Designing a nanobody against immunity protein Imm1

Target, Imm1 from Eubacteriales: MLVCANNGNFPANDKDELKTALNAACGEIWLGEGTDSYPCMAILCCEDGASINYFESEGGTAYVSIGDKTRHGTIDVNIDGEVYQLSRGQIVPEEKILEIAEAFMNEMKLPECVEWEKI

Starting nanobody binder, numbered sequentially along the chain: QVQLQESGGGLVQAGDSLRLSCAASGRRSNIAAFGWFRQAPGKEREFVAASASKTYYADSVKGRFTISRNNAKNTVYLQMNSLKPEDTAVYYCVAIRFPVPGDISDESGYNYWGQGTQVTVSS

In silico complex, binder last:
Amino acid sequence: MLVCANNGNFPANDKDELKTALNAACGEIWLGEGTDSYPCMAILCCEDGASINYFESEGGTAYVSIGDKTRHGTIDVNIDGEVYQLSRGQIVPEEKILEIAEAFMNEMKLPECVEWEKI
Amino acid sequence: QVQLQESGGGLVQAGDSLRLSCAASGRRSNIAAFGWFRQAPGKEREFVAASASKTYYADSVKGRFTISRNNAKNTVYLQMNSLKPEDTAVYYCVAIRFPVPGDISDESGYNYWGQGTQVTVSS
């Protein structure tokens, strides 16, 4: 698997490599078998976790993570000069990021360890 | 990181057809949804159509307009048939890369906007 970010592309073939790659990655973070492959996953980091998007295929179904549904409102995050609005309810805590990413790396499908909203 | 380039606008007569195109380019141009909004002179912007996991249309254009996309070209199209003078507007191509839960017709959910293309329908 490849962790693609604004500061480079980082191979990851096990949990330790994945953790190292995620810690090194900056900006807009993408997981996949290549730079333009599907399925793929985007990790949009913020102060208290991340919003995670899963893309089944090019132009196909997309999913966004469900975190704490009791959280309301939005936050703005700046990722490599682009401002993205995230729903607070879609943010998963930092400790879940590696779990979700590892599940994706191992199975290359929508991870079951978190809830998703289909878009 | 994504740029939207519209084309295909112009002046036509009532009853004519017109096809708008919008190509997305840039680094990591994965698009979760494309859409079209329009704004007539002196009016608020309004939703026209969107292509996501399915297609959505405003009631005023349903049956006359068809949205489609070519994923290989990262391009969305709006086929506009049976045009009426009230369709006169600037048409904006819009896109979402990272969707938030919400109404697909809500303009606040779209991160990327084209500069717009003028469509004028004379009677």
């Amino acid at each position: 698997m490849l962790v693609c970010a604004n500061n480079g592309n980082f191979p990851a073939n096990d949990k330790d490599e994945l953790k190292t790659a995620l810690n090194a990655a900056c900006g807009e973070i993408w997981l996949g078998e290549g730079t333009d492959s599907y399925p793929c996953m985007a990790i949009l980091c913020c102060e208290d976790g991340a919003s995670i998007n899963y893309f089944e295929s090019e132009g196909g179904t997309a999913y966004v993570s469900i975190g704490d549904k009791t959280r309301h409102g939005t936050i703005d995050v700046n990722i490599d000069g682009e401002v993205y609005q995230l729903s607070r309810g879609q943010i998963v805590p930092e400790e879940k990021i590696l779990e979700i990413a590892e599940a994706f790396m191992n199975e290359m499908k929508l991870p079951e360890c978190v809830e998703w909203e289909k878009i | 990181q994504v740029q939207l380039q519209e084309s295909g606008g112009g002046l036509v007569q009532a009853g004519d057809s017109l096809r708008l195109s919008c190509a997305a380019s840039g680094r990591r141009s994965n698009i979760a949804a494309f859409g079209w909004f329009r704004q007539a002179p002196g009016k608020e912007r309004e939703f026209v159509a969107a292509s996501a996991s399915k297609t959505y249309y405003a009631d005023s254009v349903k049956g006359r307009f068809t949205i489609s996309r070519n994923n290989a070209k990262n391009t969305v199209y709006l086929q506009m048939n049976s045009l009426k003078p009230e369709d006169t507007a600037v048409y904006y191509c819009v896109a979402i890369r990272f969707p938030v839960p919400g109404d697909i017709s809500d303009e606040s959910g779209y991160n990327y906007w084209g500069q717009g293309t003028q469509v004028t329908v004379s009677s």

All structures and outcomes here are computed predictions, not laboratory measurements.

1. Does N30->P bring about stronger binding than that of the starting design? Prediction: Yes, much stronger binding. In the binder's CDR1 loop, asparagine lies against target W30 and hydrogen-bonds to Y38. Proline gives up that bond but nestles against W30, Y38 and F55, suggesting that its compact nonpolar ring suits this aromatic patch. This design becomes the running best.

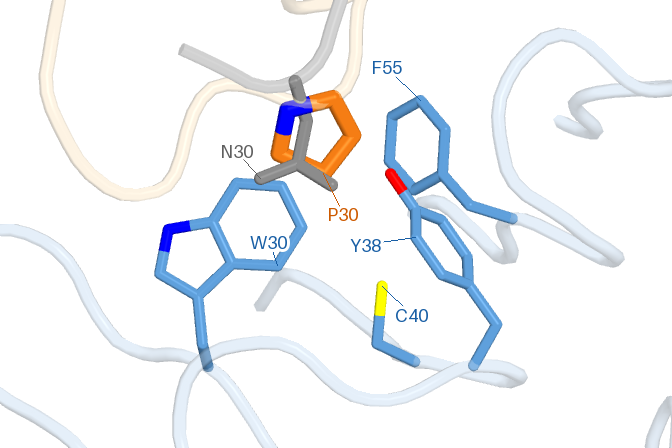
N30->P, with the old side chain gray, the new one orange, and target W30, Y38, C40 and F55 blue. Only one of the repeated predictions is pictured each time, with dashes for its possible hydrogen bonds; the text follows the consensus of the predictions, so the two can differ.

2. Does S53->D raise binding? Prediction: It doesn't; it lowers it sharply. The CDR2 serine touches target K118 and hydrogen-bonds to the backbone of I119 through both its hydroxyl and its own backbone. Aspartate loses these contacts and only grazes I119, so a small hydrogen-bond donor probably fits better. S53 stays.

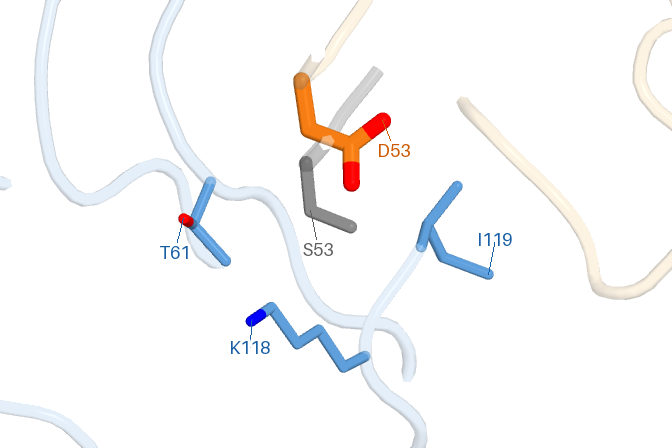
S53->D beside target T61, K118 and I119.

3. Could P30->D + A32->L + A52->I + R97->E give the binder a tighter hold? Prediction: No, a far looser hold. No reliable complex emerges, and the set is dropped. Possible causes are a charge placed against the aromatic patch and the reversal of binder R97's charge, which had paired with target E28.

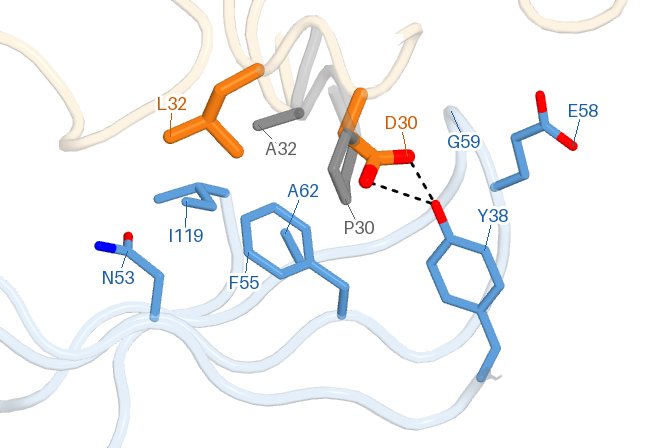
P30->D and A32->L near target Y38, F55, A62 and I119.

4. What's the verdict on R28->S + I96->P + F98->K + Y112->F? Prediction: Unfavourable, with much weaker binding. In the running best, F98 of CDR3 sits against target E28, W30, L44 and Y84, a largely nonpolar pocket that lysine probably suits poorly. The variant cannot be placed with confidence, so the cause is uncertain. None of the four is kept.

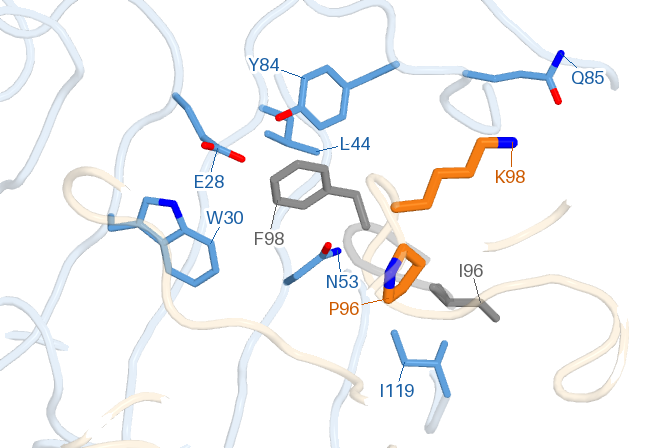
F98->K and I96->P near target E28, W30, L44 and Y84.

5. Does I96->T + P99->A + V100->T + P101->A bring about stronger binding than that of the running best? Prediction: Yes, stronger binding results. The backbone hydrogen bond from binder position 99 moves from target Q90 to N53, and A101 pairs backbones with target Q85. Binder T100 meets target Y84, which T96 only brushes. Removing two prolines may let CDR3 settle differently, though no substitution is tested alone. All four carry forward.

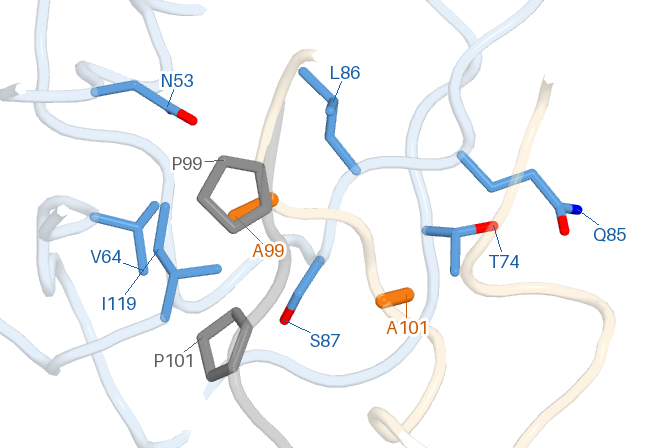
P99->A and P101->A with target N53, V64, Q85 and S87.

6. Does S53->R + T96->S + F98->S raise binding? Prediction: It doesn't; binding falls steeply. No dependable bound arrangement is found. Binder F98 had been filling the pocket, and the S53 hydroxyl had been bonding to target I119, so losing either could be costly. The running best stands.

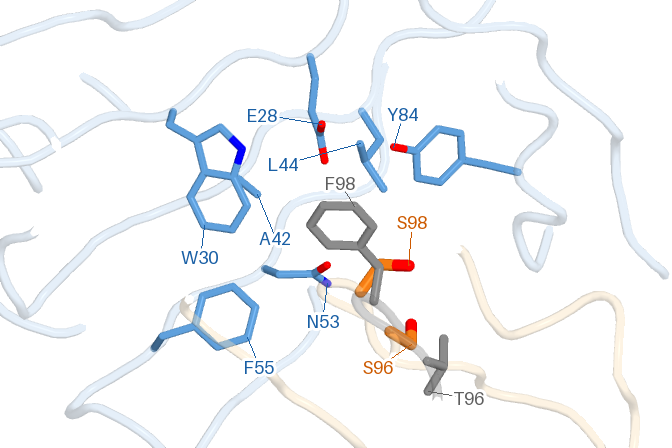
F98->S and T96->S with target W30, A42, L44 and Y84.

7. Could A32->L + G102->Y + I104->G tighten the hold? Prediction: No, the hold stays similar. Where alanine touches only target I119, leucine also reaches F55 and A62. Tyrosine adds a hydrogen bond to target Q85, while binder position 104 makes no lasting contact either way. Packing lost at binder F98, A99 and T100 may offset the gains. The set is not kept.

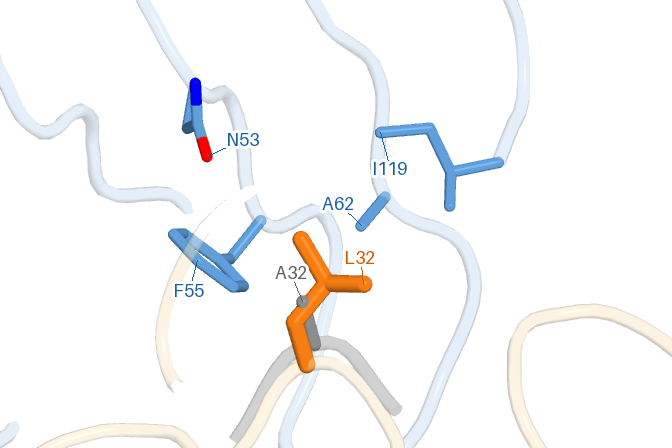
A32->L among target N53, F55, A62 and I119.

8. What's the verdict on A32->L alone? Prediction: Neutral, with binding about unchanged. Leucine again reaches target F55 and A62, but binder F98 loses its contact with F55, so the larger side chain may simply trade one contact for another. The running best retains alanine.

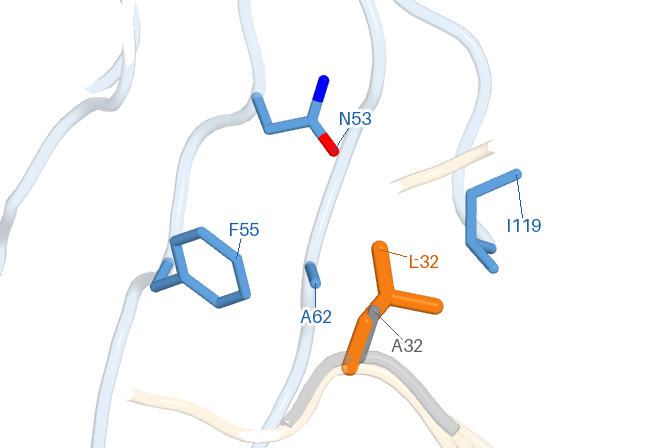
A32->L with target N53, F55, A62 and I119.

9. Does P30->W + A52->L + R97->V + N111->Y bring about stronger binding? Prediction: No, binding weakens greatly. With no trustworthy complex to inspect, the reasons are tentative. Tryptophan may be too bulky for proline's place on the aromatic patch, and valine cannot form arginine's salt bridge to target E28. All four are discarded.

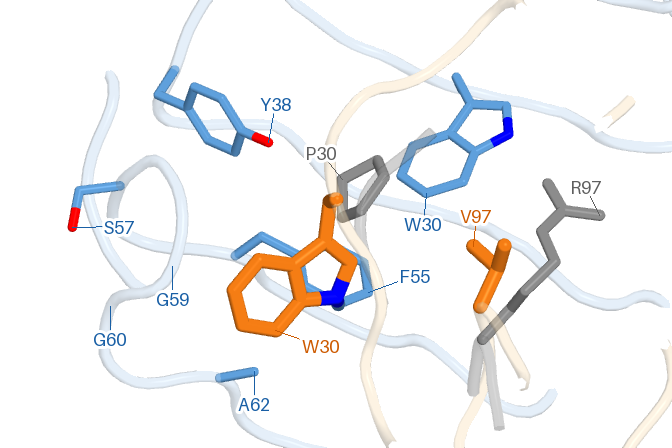
P30->W and R97->V near target W30, Y38 and F55.

10. Does A32->L + K54->A + G102->Y raise binding? Prediction: It does. As in round 7, leucine rests on target F55, A62 and I119, and tyrosine bonds to Q85. This time binder I104 is retained and K54 is replaced. Neither position steadily touches the target, so their contacts don't explain the different result. All three substitutions join the running best.

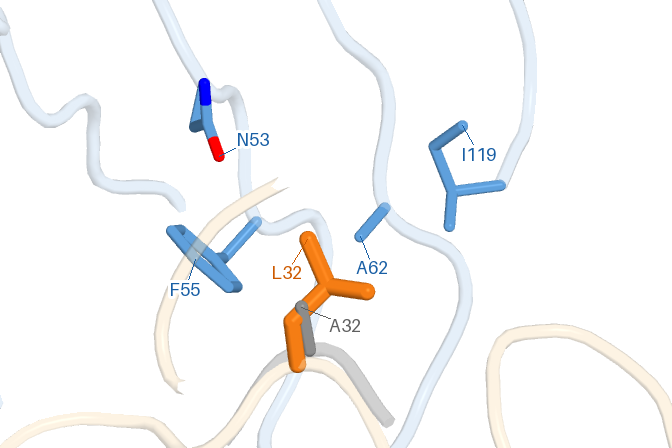
A32->L beside target N53, F55, A62 and I119.

11. Could S53->V + Y56->K + R97->G give a tighter hold? Prediction: No, a much looser one. Valine still touches target T61 and I119 but loses serine's hydrogen bonds to the backbone of A62 and I119. Glycine removes arginine's salt bridge to target E28. These polar losses probably matter more than the change at binder position 56, which had little contact to lose. Nothing carries forward.

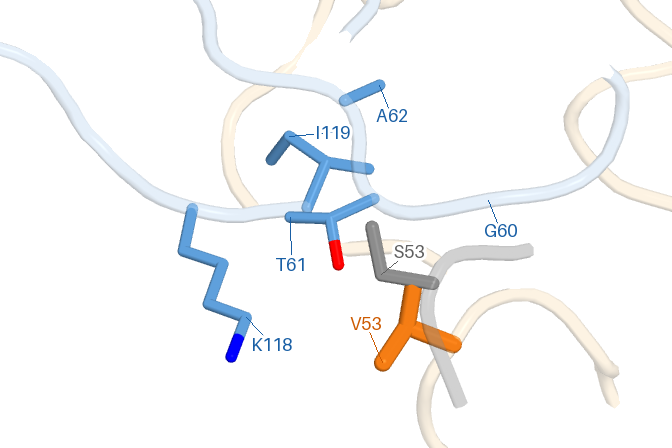
S53->V with target T61, A62, K118 and I119.

12. What's the verdict on F98->M? Prediction: Unfavourable, with far weaker binding. Methionine keeps contact with target W30, A42, L44 and Y84 and picks up E28, but no longer reaches N53 or I79. This single substitution suggests that being nonpolar is not enough, and that the pocket prefers phenylalanine's broad, rigid ring. F98 stays.

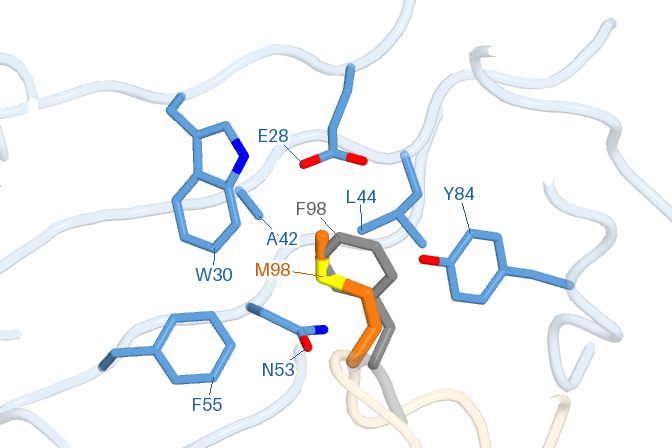
F98->M among target W30, A42, L44, N53 and Y84.

13. Does L32->G + Y56->F + N111->F + Y112->G bring about stronger binding? Prediction: No, binding weakens substantially. The glycines remove side chains that had rested on target F55, A62, I119 and E82, and phenylalanine cannot reproduce binder N111's hydrogen bond to the backbone of target V83. Any of these could contribute, but the variant's placement is too uncertain to tell. The set is dropped.

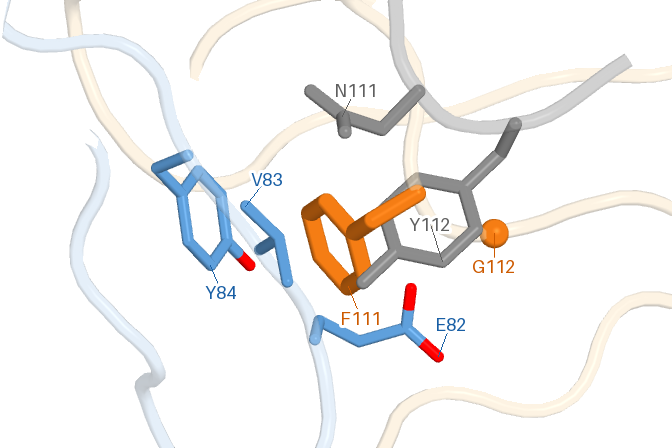
N111->F and Y112->G beside target E82, V83 and Y84.

14. Does P30->N + A33->R + A101->P + Y102->F raise binding? Prediction: It doesn't; it lowers it greatly. Asparagine keeps only W30 of the target's aromatic patch, and arginine finds no steady partner. Both hydrogen bonds to target Q85 disappear, consistent with proline lacking a backbone NH and phenylalanine lacking a hydroxyl. The individual costs cannot be separated, and the running best stands.

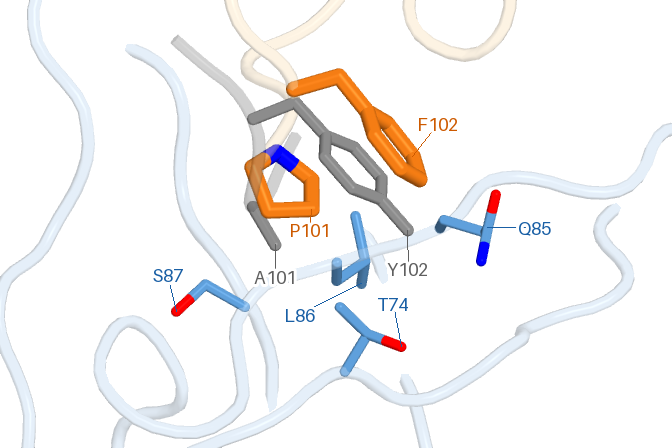
A101->P and Y102->F with target T74, Q85, L86 and S87.

15. Could Y56->W tighten the hold? Prediction: No, the hold stays similar. Both rings merely skim target I119, so this CDR2 position seems too peripheral for a larger ring to help. Y56 stays.

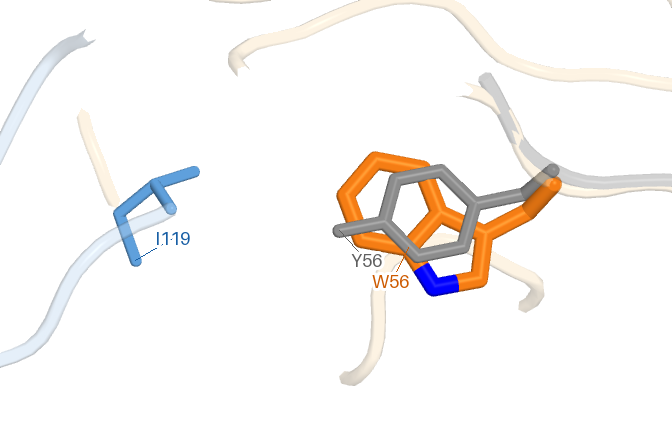
Y56->W near target I119.

16. What's the verdict on P30->Q + R97->Q + F98->Y + A101->V? Prediction: Unfavourable, with much weaker binding. Tyrosine occupies the pocket and adds hydrogen bonds to target E28 and W30. However, binder Q30 keeps only target Y38, Q97 forms no salt bridge, and V101 loses the backbone pairing with target Q85. These losses may outweigh the new bonds, or the hydroxyl may itself be costly to bury. None is kept.

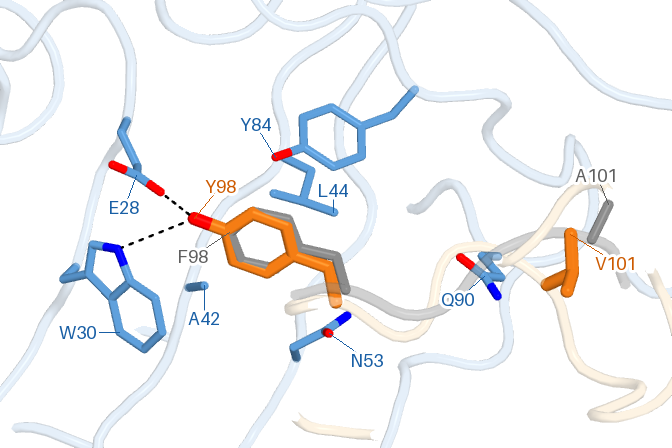
F98->Y and A101->V with target E28, W30, L44, Y84 and Q90.

17. Does Y102->L bring about stronger binding than that of the running best? Prediction: No, binding weakens. Leucine still lies against target Q85 but loses tyrosine's hydrogen bond to it, suggesting that nonpolar contact alone serves less well here. Y102 stays.

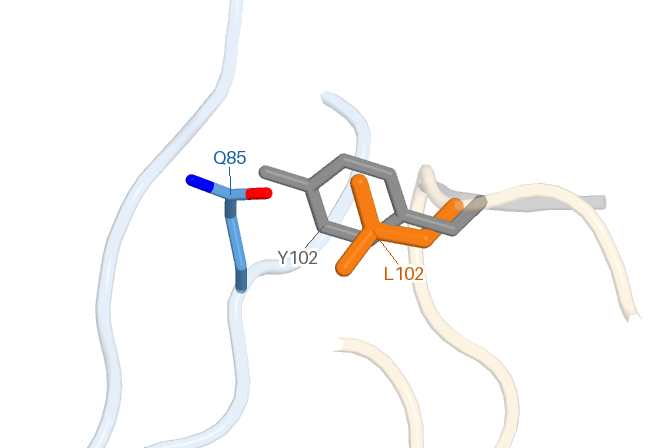
Y102->L beside target Q85.

The overall best design comes from round 10 and is predicted to bind far better than the start. It carries N30->P + A32->L + K54->A + I96->T + P99->A + V100->T + P101->A + G102->Y.

Final sequence: QVQLQESGGGLVQAGDSLRLSCAASGRRSPILAFGWFRQAPGKEREFVAASASATYYADSVKGRFTISRNNAKNTVYLQMNSLKPEDTAVYYCVATRFATAYDISDESGYNYWGQGTQVTVSS

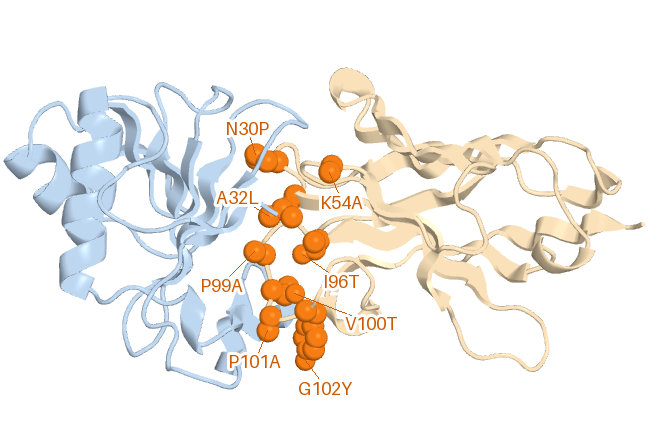
The whole final complex, with the target pale blue, the binder pale orange and side chains that differ from the start as orange spheres.

Against Imm1, the predictions favour a well-fitted nonpolar core: phenylalanine at binder position 98, in the pocket lined by target W30, A42, L44, I79 and Y84, and compact proline at position 30, against target W30, Y38 and F55. Around this core they favour hydrogen bonds, from a small serine at binder position 53 to the target backbone at A62 and I119, and from tyrosine at position 102 to target Q85. Single substitutions support each of these choices.

With less certainty, because the evidence comes from combined substitutions, they also favour a positive charge at binder position 97 facing target E28, and alanines at 99 and 101 whose backbones can bond to target N53 and Q85. Extra bulk alone at binder position 32 or 56 brings no predicted gain. The changes to avoid are replacing the binder's F98 ring with a flexible or polar side chain, putting polar or bulky residues at 30, crowding out the S53 hydroxyl, and removing the charge of R97.